Fitting a nanobody to a mixed surface on a SpoIIAA-like protein

The site on this SpoIIAA-like protein from Lutibacter posed a problem of mixed chemistry. A largely hydrophobic strand lay beside acidic residues and the end of a helix, so a binder had to cover nonpolar surface without stranding the polar groups around it. All structures and binding outcomes here were computed, and none came from an assay.

Target sequence: MSKLKSFYIILSESNLVIEHHQGTLNVDSYIKFKKQLLEDPLFKTNMNYYIHLKDVFFSTTKPDIKKYIKYMASIYDIIGNRKLALVTSTPNQVVPITIYKSLEGDLNQESKIFSTTEMALHWLNIDDESIESIINTISEYK

Starting nanobody: QVQLQESGGGLVQPGGSLRLSCAASGTNVGITFVGWYRQAPGKERELVASINGLGTINYAESVEGRFTISRDNVKNTLYLQMNSLKPEDTAMYYCRDISTLSWGQGTQVTVSS

A model of the two together, with the target as the first chain:
């Protein structure tokens, strides 16, 4: 299993953070990524999130997910309220996300699982022209 | 509104050098995610080099070691230093503010004898 490889793009005018992950995702590697994202000068509270997980293998247990939720709660003043679109392709990805969703009541967020980038971005109220540009931008970084 | 104006393109012999500039307004190149793209005739537009708000730089494999991206936060300008130019570097080069999905108008680089 390869280590987690991640990138993010902050789209200021769309109030959107794009996260793209591949490889093995565990709580420690994901929190490290979040800390880098939160240091970006374009980051603002109350942004919405598109999280691309199609190429991720989750190495997480339910206690790990609870630890992540405690972390996210501890940084609420930084994160704020958000809509979170999670894009997946495999049952391995859906199970830990479903556990996360069942426990997210301590977070001020609404999350939804999608199988396509287009539907996820549409749910986040991204206009059609921007959706095409975002898809192309993501593919250029792969 | 973001405006990006490229300059510095031209005709150069193989092995030569050019420095592209991208003057920006309506955005801050010191903190936004900015980059250079190029499009050769009959090909898809491709990322050449980028730098994000944390200072993380990425290069396309085909230009790594030959091209250098940089920025001047006082002049609000993004640069691409292109050394050891090859005919396959011939393209229209575009500045982009990735964070706002904004494009410049492009500057032509032609490498030929």
């Amino acid at each position: 299993m390869s280590k987690l490889k991640s990138f993010y793009i902050i789209l200021s005018e769309s109030n959107l953070v794009i996260e793209h992950h591949q490889g093995t995702l565990n709580v420690d590697s994901y929190i490290k990524f979040k800390k880098q994202l939160l240091e970006d000068p374009l980051f603002k509270t109350n942004m919405n999130y598109y999280i691309h997980l199609k190429d991720v293998f989750f190495s997480t247990t339910k206690p790990d997910i609870k630890k992540y939720i405690k972390y996210m709660a501890s940084i609420y003043d930084i994160i704020g309220n958000r809509k979170l679109a999670l894009v997946t392709s495999t049952p391995n990805q859906v199970v830990p996300i479903t556990i996360y969703k069942s426990l997210e009541g301590d977070l001020n967020q609404e999350s939804k699982i999608f199988s396509t980038t287009e539907m996820a971005l549409h749910w986040l109220n991204i206009d059609d022209e921007s959706i095409e540009s975002i898809i192309n931008t993501i593919s250029e970084y792969k | 509104q973001v405006q990006l104006q490229e300059s510095g393109g031209g005709l150069v012999q193989p092995g030569g050098s050019l420095r592209l500039s991208c003057a920006a307004s309506g955005t801050n190149v010191g903190i936004t995610f900015v980059g250079w793209y190029r499009q050769a005739p009959g090909k898809e537009r491709e990322l050449v080099a980028s730098i994000n708000g944390l200072g993380t730089i990425n290069y396309a494999e085909s230009v790594e070691g030959r091209f250098t991206i940089s920025r001047d936060n006082v002049k609000n300008t993004l640069y691409l230093q292109m050394n050891s130019l090859k005919p396959e570097d011939t393209a229209m080069y575009y500045c982009r503010d990735i964070s706002t999905l904004s494009w410049g108008q492009g500057t032509q680089v032609t490498v030929s004898s």

Residues were numbered sequentially along each chain, without an antibody numbering scheme. Every replacement was made in the binder, on the running best, which at first was the starting nanobody.

The first round combined F33M+L54K+S99Y. Phe33 in CDR1 had packed against target Ile9 and Tyr141, Leu54 in CDR2 had met target Glu39 and Asp40, and Ser99 in CDR3 had hydrogen-bonded to the target backbone at Ile10 and Ser12. Checked in silico, the set looked like a large downgrade. No reliable pose emerged. Tyrosine may have crowded the strand, but the blame could not be apportioned.

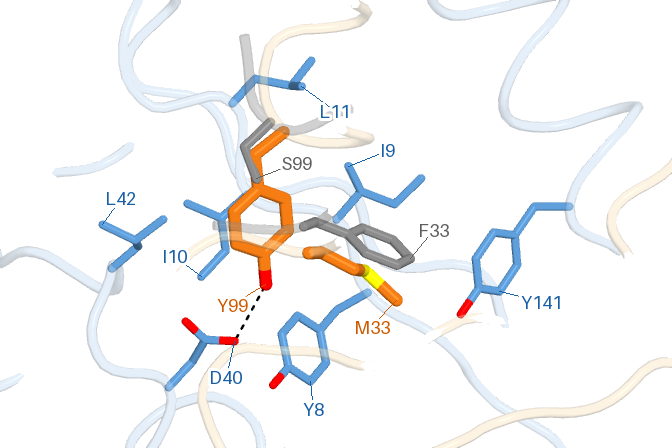
S99Y and F33M near target Ile9, Ile10 and Tyr141, with old side chains gray, new ones orange and target residues blue. Dashes in these pictures mark polar contacts in a single prediction; only those that persist from model to model count as bonds in the text.

The S50K variant replaced a CDR2 serine that had only grazed target Tyr141. It was predicted to be a much weaker binder and had no convincing placement. Despite the target's nearby Glu140, there was probably too little room for a long, charged side chain.

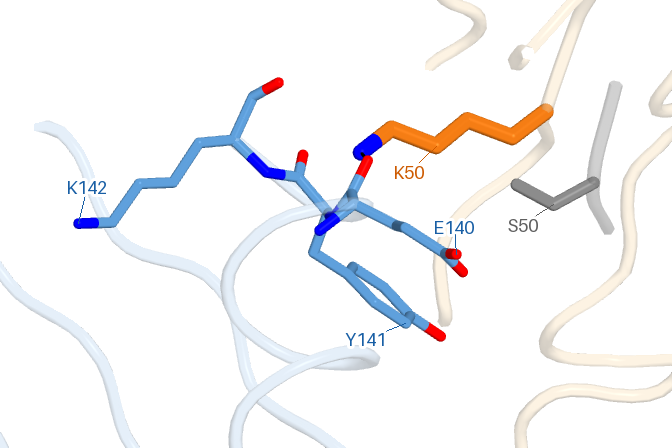
S50K beside target Glu140, Tyr141 and Lys142.

Next came T32N+L54F+I98V. Thr32 in CDR1 had brushed target Leu42, Leu54 had rested on the acidic pair Glu39 and Asp40, and Ile98 in CDR3 had packed on target Ile9. With these replacements, predicted binding appeared greatly diminished. The complex could not be modelled with confidence, leaving the cause open.

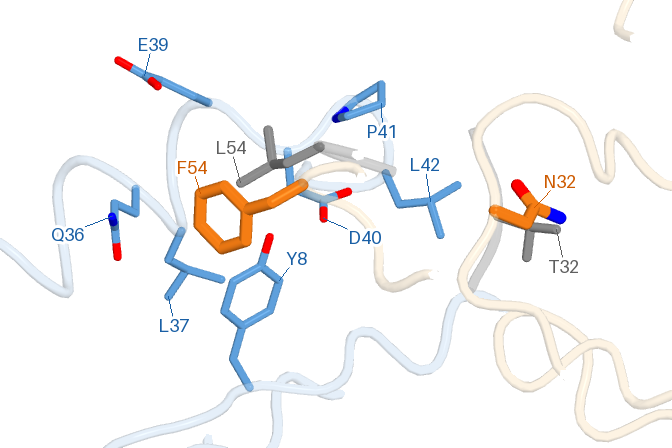
L54F and T32N laid onto the earlier pose, near target Glu39, Asp40 and Leu42.

T32S+L54V+N58F revisited Thr32, at the edge of target Leu42, and Leu54, on the acidic pair, along with CDR2 Asn58, which had no lasting contact. The target was predicted to find this variant a far tighter partner, and it became the running best. Phe58 packed on target Tyr141, Val54 added target Gln36 to its contacts, and Ser32 remained peripheral. Binder Thr56 gained a hydrogen bond to Gln36, while Ser99 lost its bond to Ile10. The new aromatic packing plausibly helped, although no replacement was isolated.

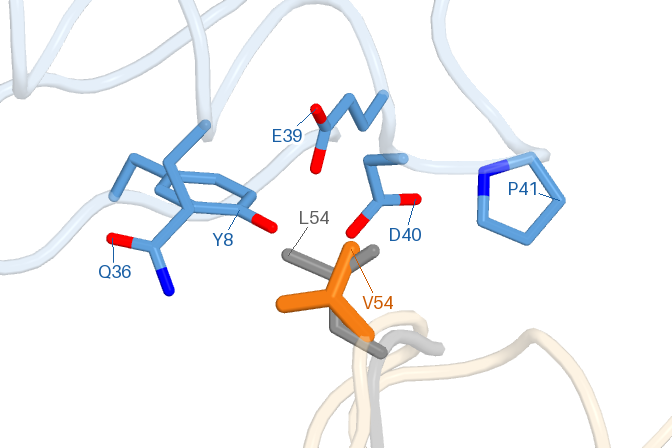
L54V near target Gln36, Glu39 and Asp40.

I98V alone then shortened the side chain lying on target Ile9. Relative to the running best, it was predicted to bind worse. Valine still reached Ile9, but binder Phe58 lost its packing on target Tyr141, which binder Ser50 met instead. Removing a single carbon may have subtly shifted how the nanobody sat.

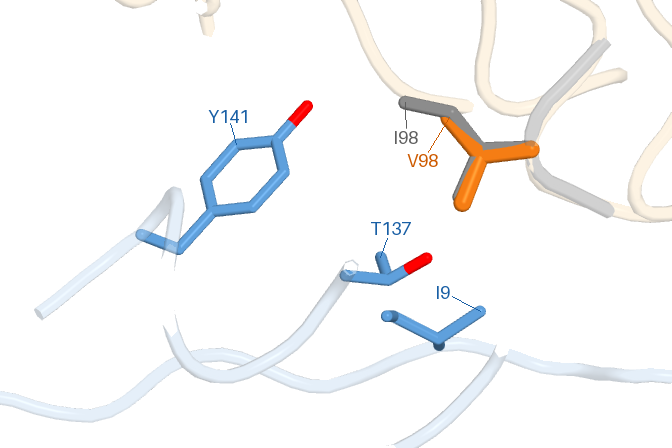
I98V with target Ile9, Thr137 and Tyr141.

L101A trimmed a CDR3 leucine that had packed on target Leu11 and Ser133. It was expected to impair binding severely. Alanine made no steady contact, and the binder also lost contacts with target Leu42 and Gln36, despite new hydrogen bonds to Tyr8 and Asp40. Leucine's reach seemed necessary to cover the nonpolar surface between strand and helix.

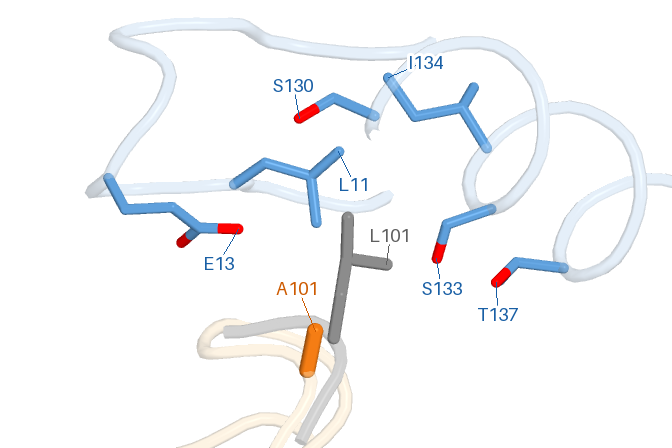
L101A near target Leu11, Ser133 and Ile134.

S32T+R96S+L101G altered Ser32, which skimmed target Leu42, CDR3 Arg96, which hydrogen-bonded to target Ser133 and Thr137, and Leu101, on target Leu11 and Ser133. In silico, this looked like a steep downgrade. No dependable pose remained, plausibly because both long side chains facing the helix had been cut back.

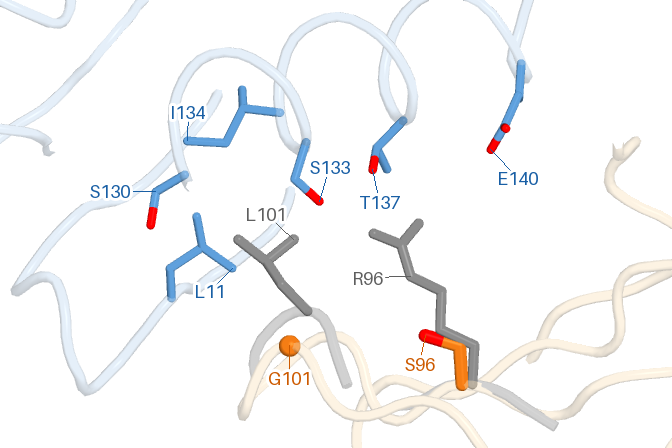
L101G and R96S laid onto the earlier pose, near target Leu11, Ser133 and Thr137.

The R96L variant changed only the arginine bonded to target Ser133 and Thr137. It was modelled as a far weaker binder, without a trustworthy pose. Leucine offered bulk but could not donate side-chain hydrogen bonds, which suggested that these helix hydroxyls needed a long polar partner.

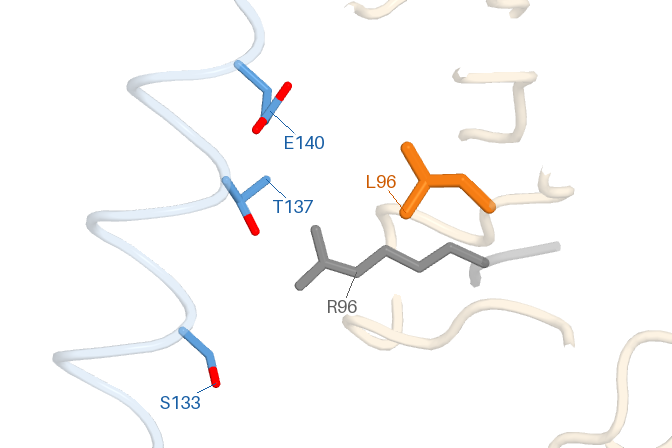
R96L facing target Ser133, Thr137 and Glu140.

N52P replaced a CDR2 asparagine in light contact with target Tyr8. In its presence, computed binding appeared diminished. Proline made no stable contact, and although the backbone of binder Val54 bonded to Tyr8, CDR2 lost its hold on target Gln36 and Glu39. The rigid ring may have reshaped the loop.

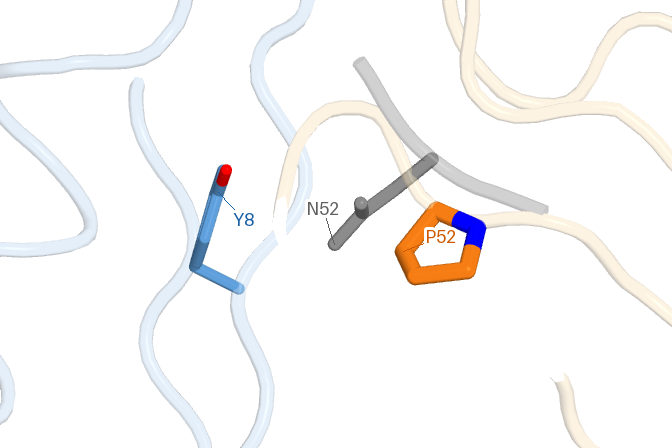
N52P beside target Tyr8.

S99I changed a serine that by then only brushed target Ile10, Leu11, Ser12 and Leu42. The target was expected to find it a much looser partner. No credible complex formed. A branched, nonpolar side chain probably fitted poorly so close to the strand's polar backbone.

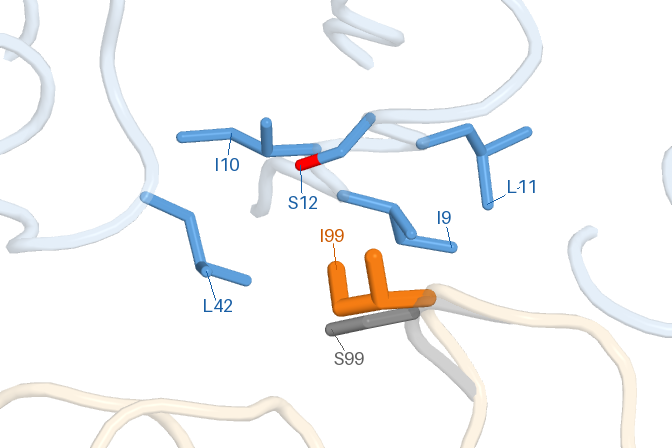
S99I laid onto the earlier pose, near target Ile10, Leu11, Ser12 and Leu42.

F33I+F58N+S99N replaced Phe33, on target Ile9 and Tyr141, Phe58, also on Tyr141, and Ser99, loosely against the strand. Compared with the running best, it was predicted to bind far worse. The pose was unresolved. Stripping both aromatic partners from Tyr141 was one possible cause.

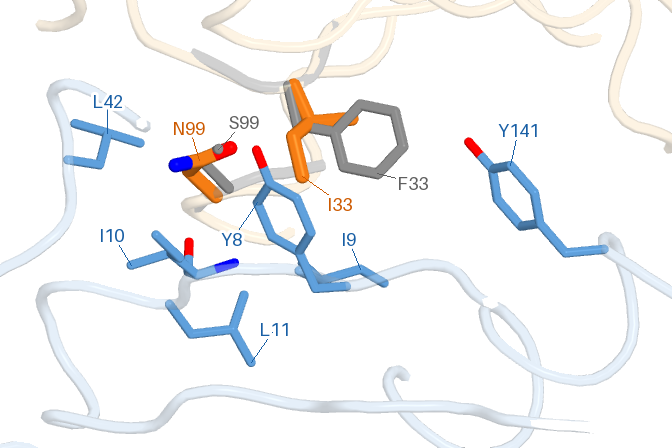
F33I and S99N laid onto the earlier pose, near target Ile9, Ile10 and Tyr141.

F33V+V54N+R96G took away Phe33 from target Ile9 and Tyr141, Val54 from target Gln36 and the acidic pair, and Arg96 from the helix hydroxyls. The set greatly impaired predicted binding. Again the binder found no reliable position. Given R96L, losing the arginine might have been enough.

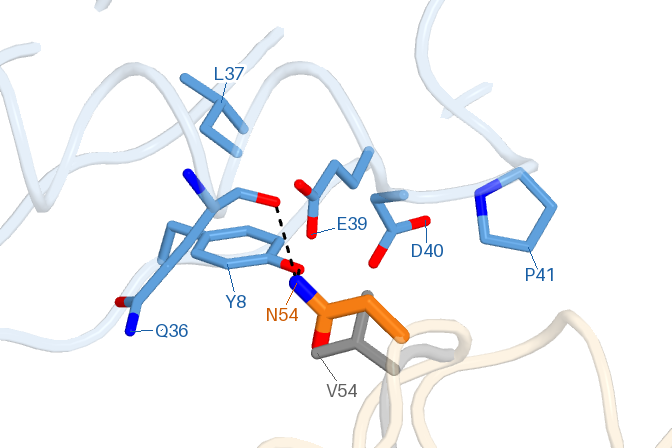
V54N near target Gln36, Glu39 and Asp40.

F33Q put an amide in place of the ring packed on target Ile9 and Tyr141. Checked computationally, it looked like an upgrade, and it became the running best. Gln33 hydrogen-bonded to Tyr141, binder Leu47 gained packing on target Glu140, and binder Ser99 recovered its bond to the Ile10 backbone. The Gln36 contacts and a hydrogen bond from binder Tyr37 to Glu140 were lost. Glutamine probably suited the polar side of Tyr141 while Phe58 still provided aromatic packing.

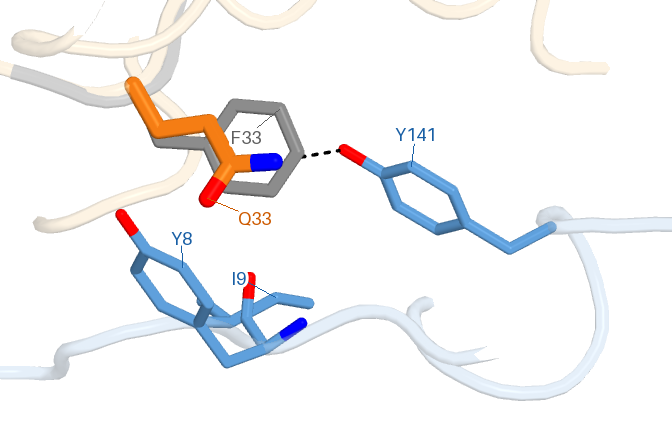
F33Q with target Tyr8, Ile9 and Tyr141.

The Q33D+S99A+L101V variant changed Gln33, bonded to target Tyr141, Ser99, bonded to target Ile10, and Leu101, packed on target Leu11. It was predicted to be much the weaker binder. Asp33 and Val101 made only glancing contacts, and Ala99 bonded through its backbone to target Ser12. Binder Tyr37 regained its bond to Glu140, but Ile31, Arg96 and Ile98 each lost a contact. The shorter side chains together seemed to loosen the interface.

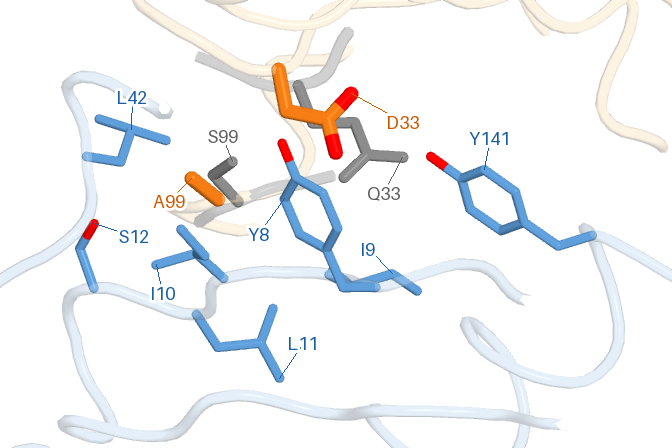
S99A and Q33D near target Ile9, Ile10, Ser12 and Tyr141.

N52S+V54T+I98L made conservative changes to Asn52, now hydrogen-bonded to target Tyr8, Val54, on the acidic pair, and Ile98, on target Ile9. With them, modelled binding appeared sharply diminished. Each new residue kept its predecessor's contacts, so the explanation was not local. Binder Gln33 turned toward Tyr8 and Ile9, and both it and Ser50 lost hydrogen bonds to target Tyr141, which may have been costly.

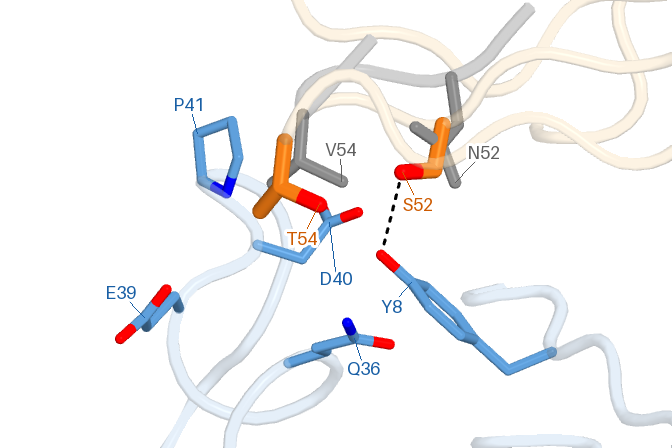
V54T and N52S near target Tyr8, Glu39 and Asp40.

F58W+R96N+L101V changed Phe58, on target Tyr141, Arg96, on target Ser133 and Thr137, and Leu101, on target Leu11. The target was predicted to find this a far looser partner. Trp58 still packed on Tyr141, but Asn96 had no steady contact, Val101 merely skimmed Ser133, and Ser99 lost its bond to Ile10. The shortened CDR3 side chains were the likelier culprits, leaving tryptophan's own effect unknown.

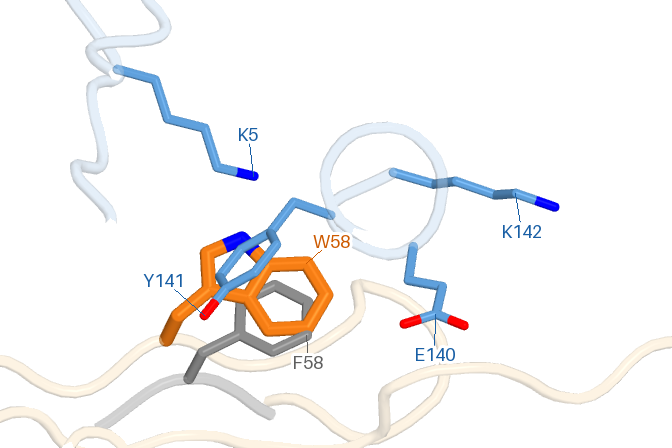
F58W beside target Glu140 and Tyr141.

V54P+I98L+S99N replaced Val54, on the acidic pair, Ile98, on target Ile9, and Ser99, bonded to target Ile10. Against the running best, it was expected to bind worse. Pro54 kept only Asp40, and binder Ile31 lost target Leu42. Leu98, however, reached both Ile9 and Tyr141, and Asn99 kept the backbone bond while packing on Leu42. Position 99 could apparently hold a modest polar side chain, and the loss may have arisen elsewhere.

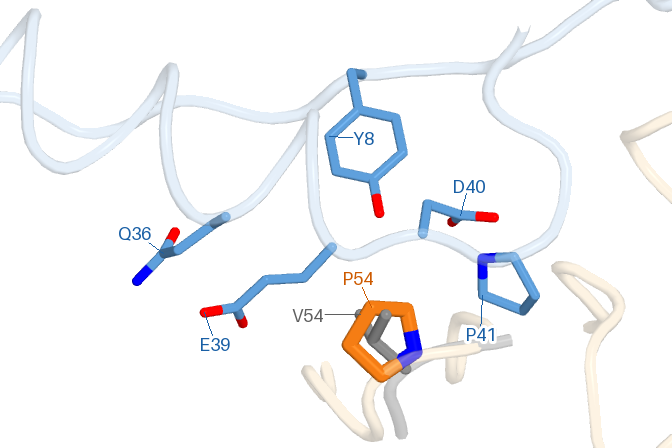
V54P near target Glu39, Asp40 and Pro41.

G53M added a side chain to a CDR2 glycine lying lightly against target Asp40 and Pro41. It was predicted to impair binding heavily. No confident placement was found, suggesting that the loop needed either glycine's small size or its backbone freedom.

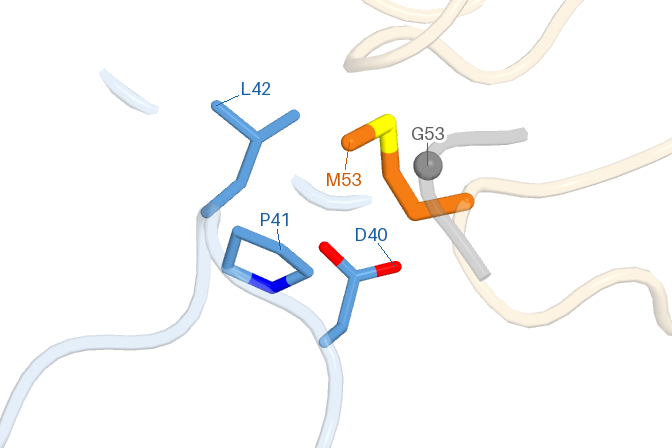
G53M near target Asp40, Pro41 and Leu42.

The best design overall was the one reached with F33Q, carrying T32S+F33Q+L54V+N58F relative to the start. It was predicted to bind far better than the starting nanobody, with a confidently modelled interface.

Final nanobody: QVQLQESGGGLVQPGGSLRLSCAASGTNVGISQVGWYRQAPGKERELVASINGVGTIFYAESVEGRFTISRDNVKNTLYLQMNSLKPEDTAMYYCRDISTLSWGQGTQVTVSS

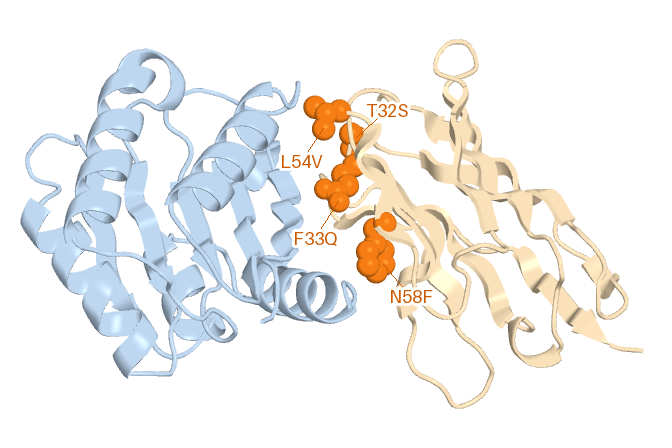
The whole final complex, with the target pale blue, the binder pale orange and side chains that differ from the start as orange spheres.

The predictions favored a binder that met target Tyr141 with both packing and hydrogen bonds, the former from Phe58 and framework Leu47, the latter from Gln33 and Ser50. In CDR3 they favored the long donor Arg96 for target Ser133 and Thr137, full-sized aliphatic Ile98 and Leu101 for target Ile9 and Leu11, and a small polar residue at 99 for the strand backbone. Binder Ile31 on target Pro41 and Leu42, Asn52 on target Tyr8, and compact Val54 on the acidic pair completed the preferred arrangement, though Val54 and Phe58 were never introduced separately. The predictions argued against long side chains at binder positions 50 and 53, proline at 52, nonpolar bulk at 99, and shortening the side chains at 96, 98 or 101.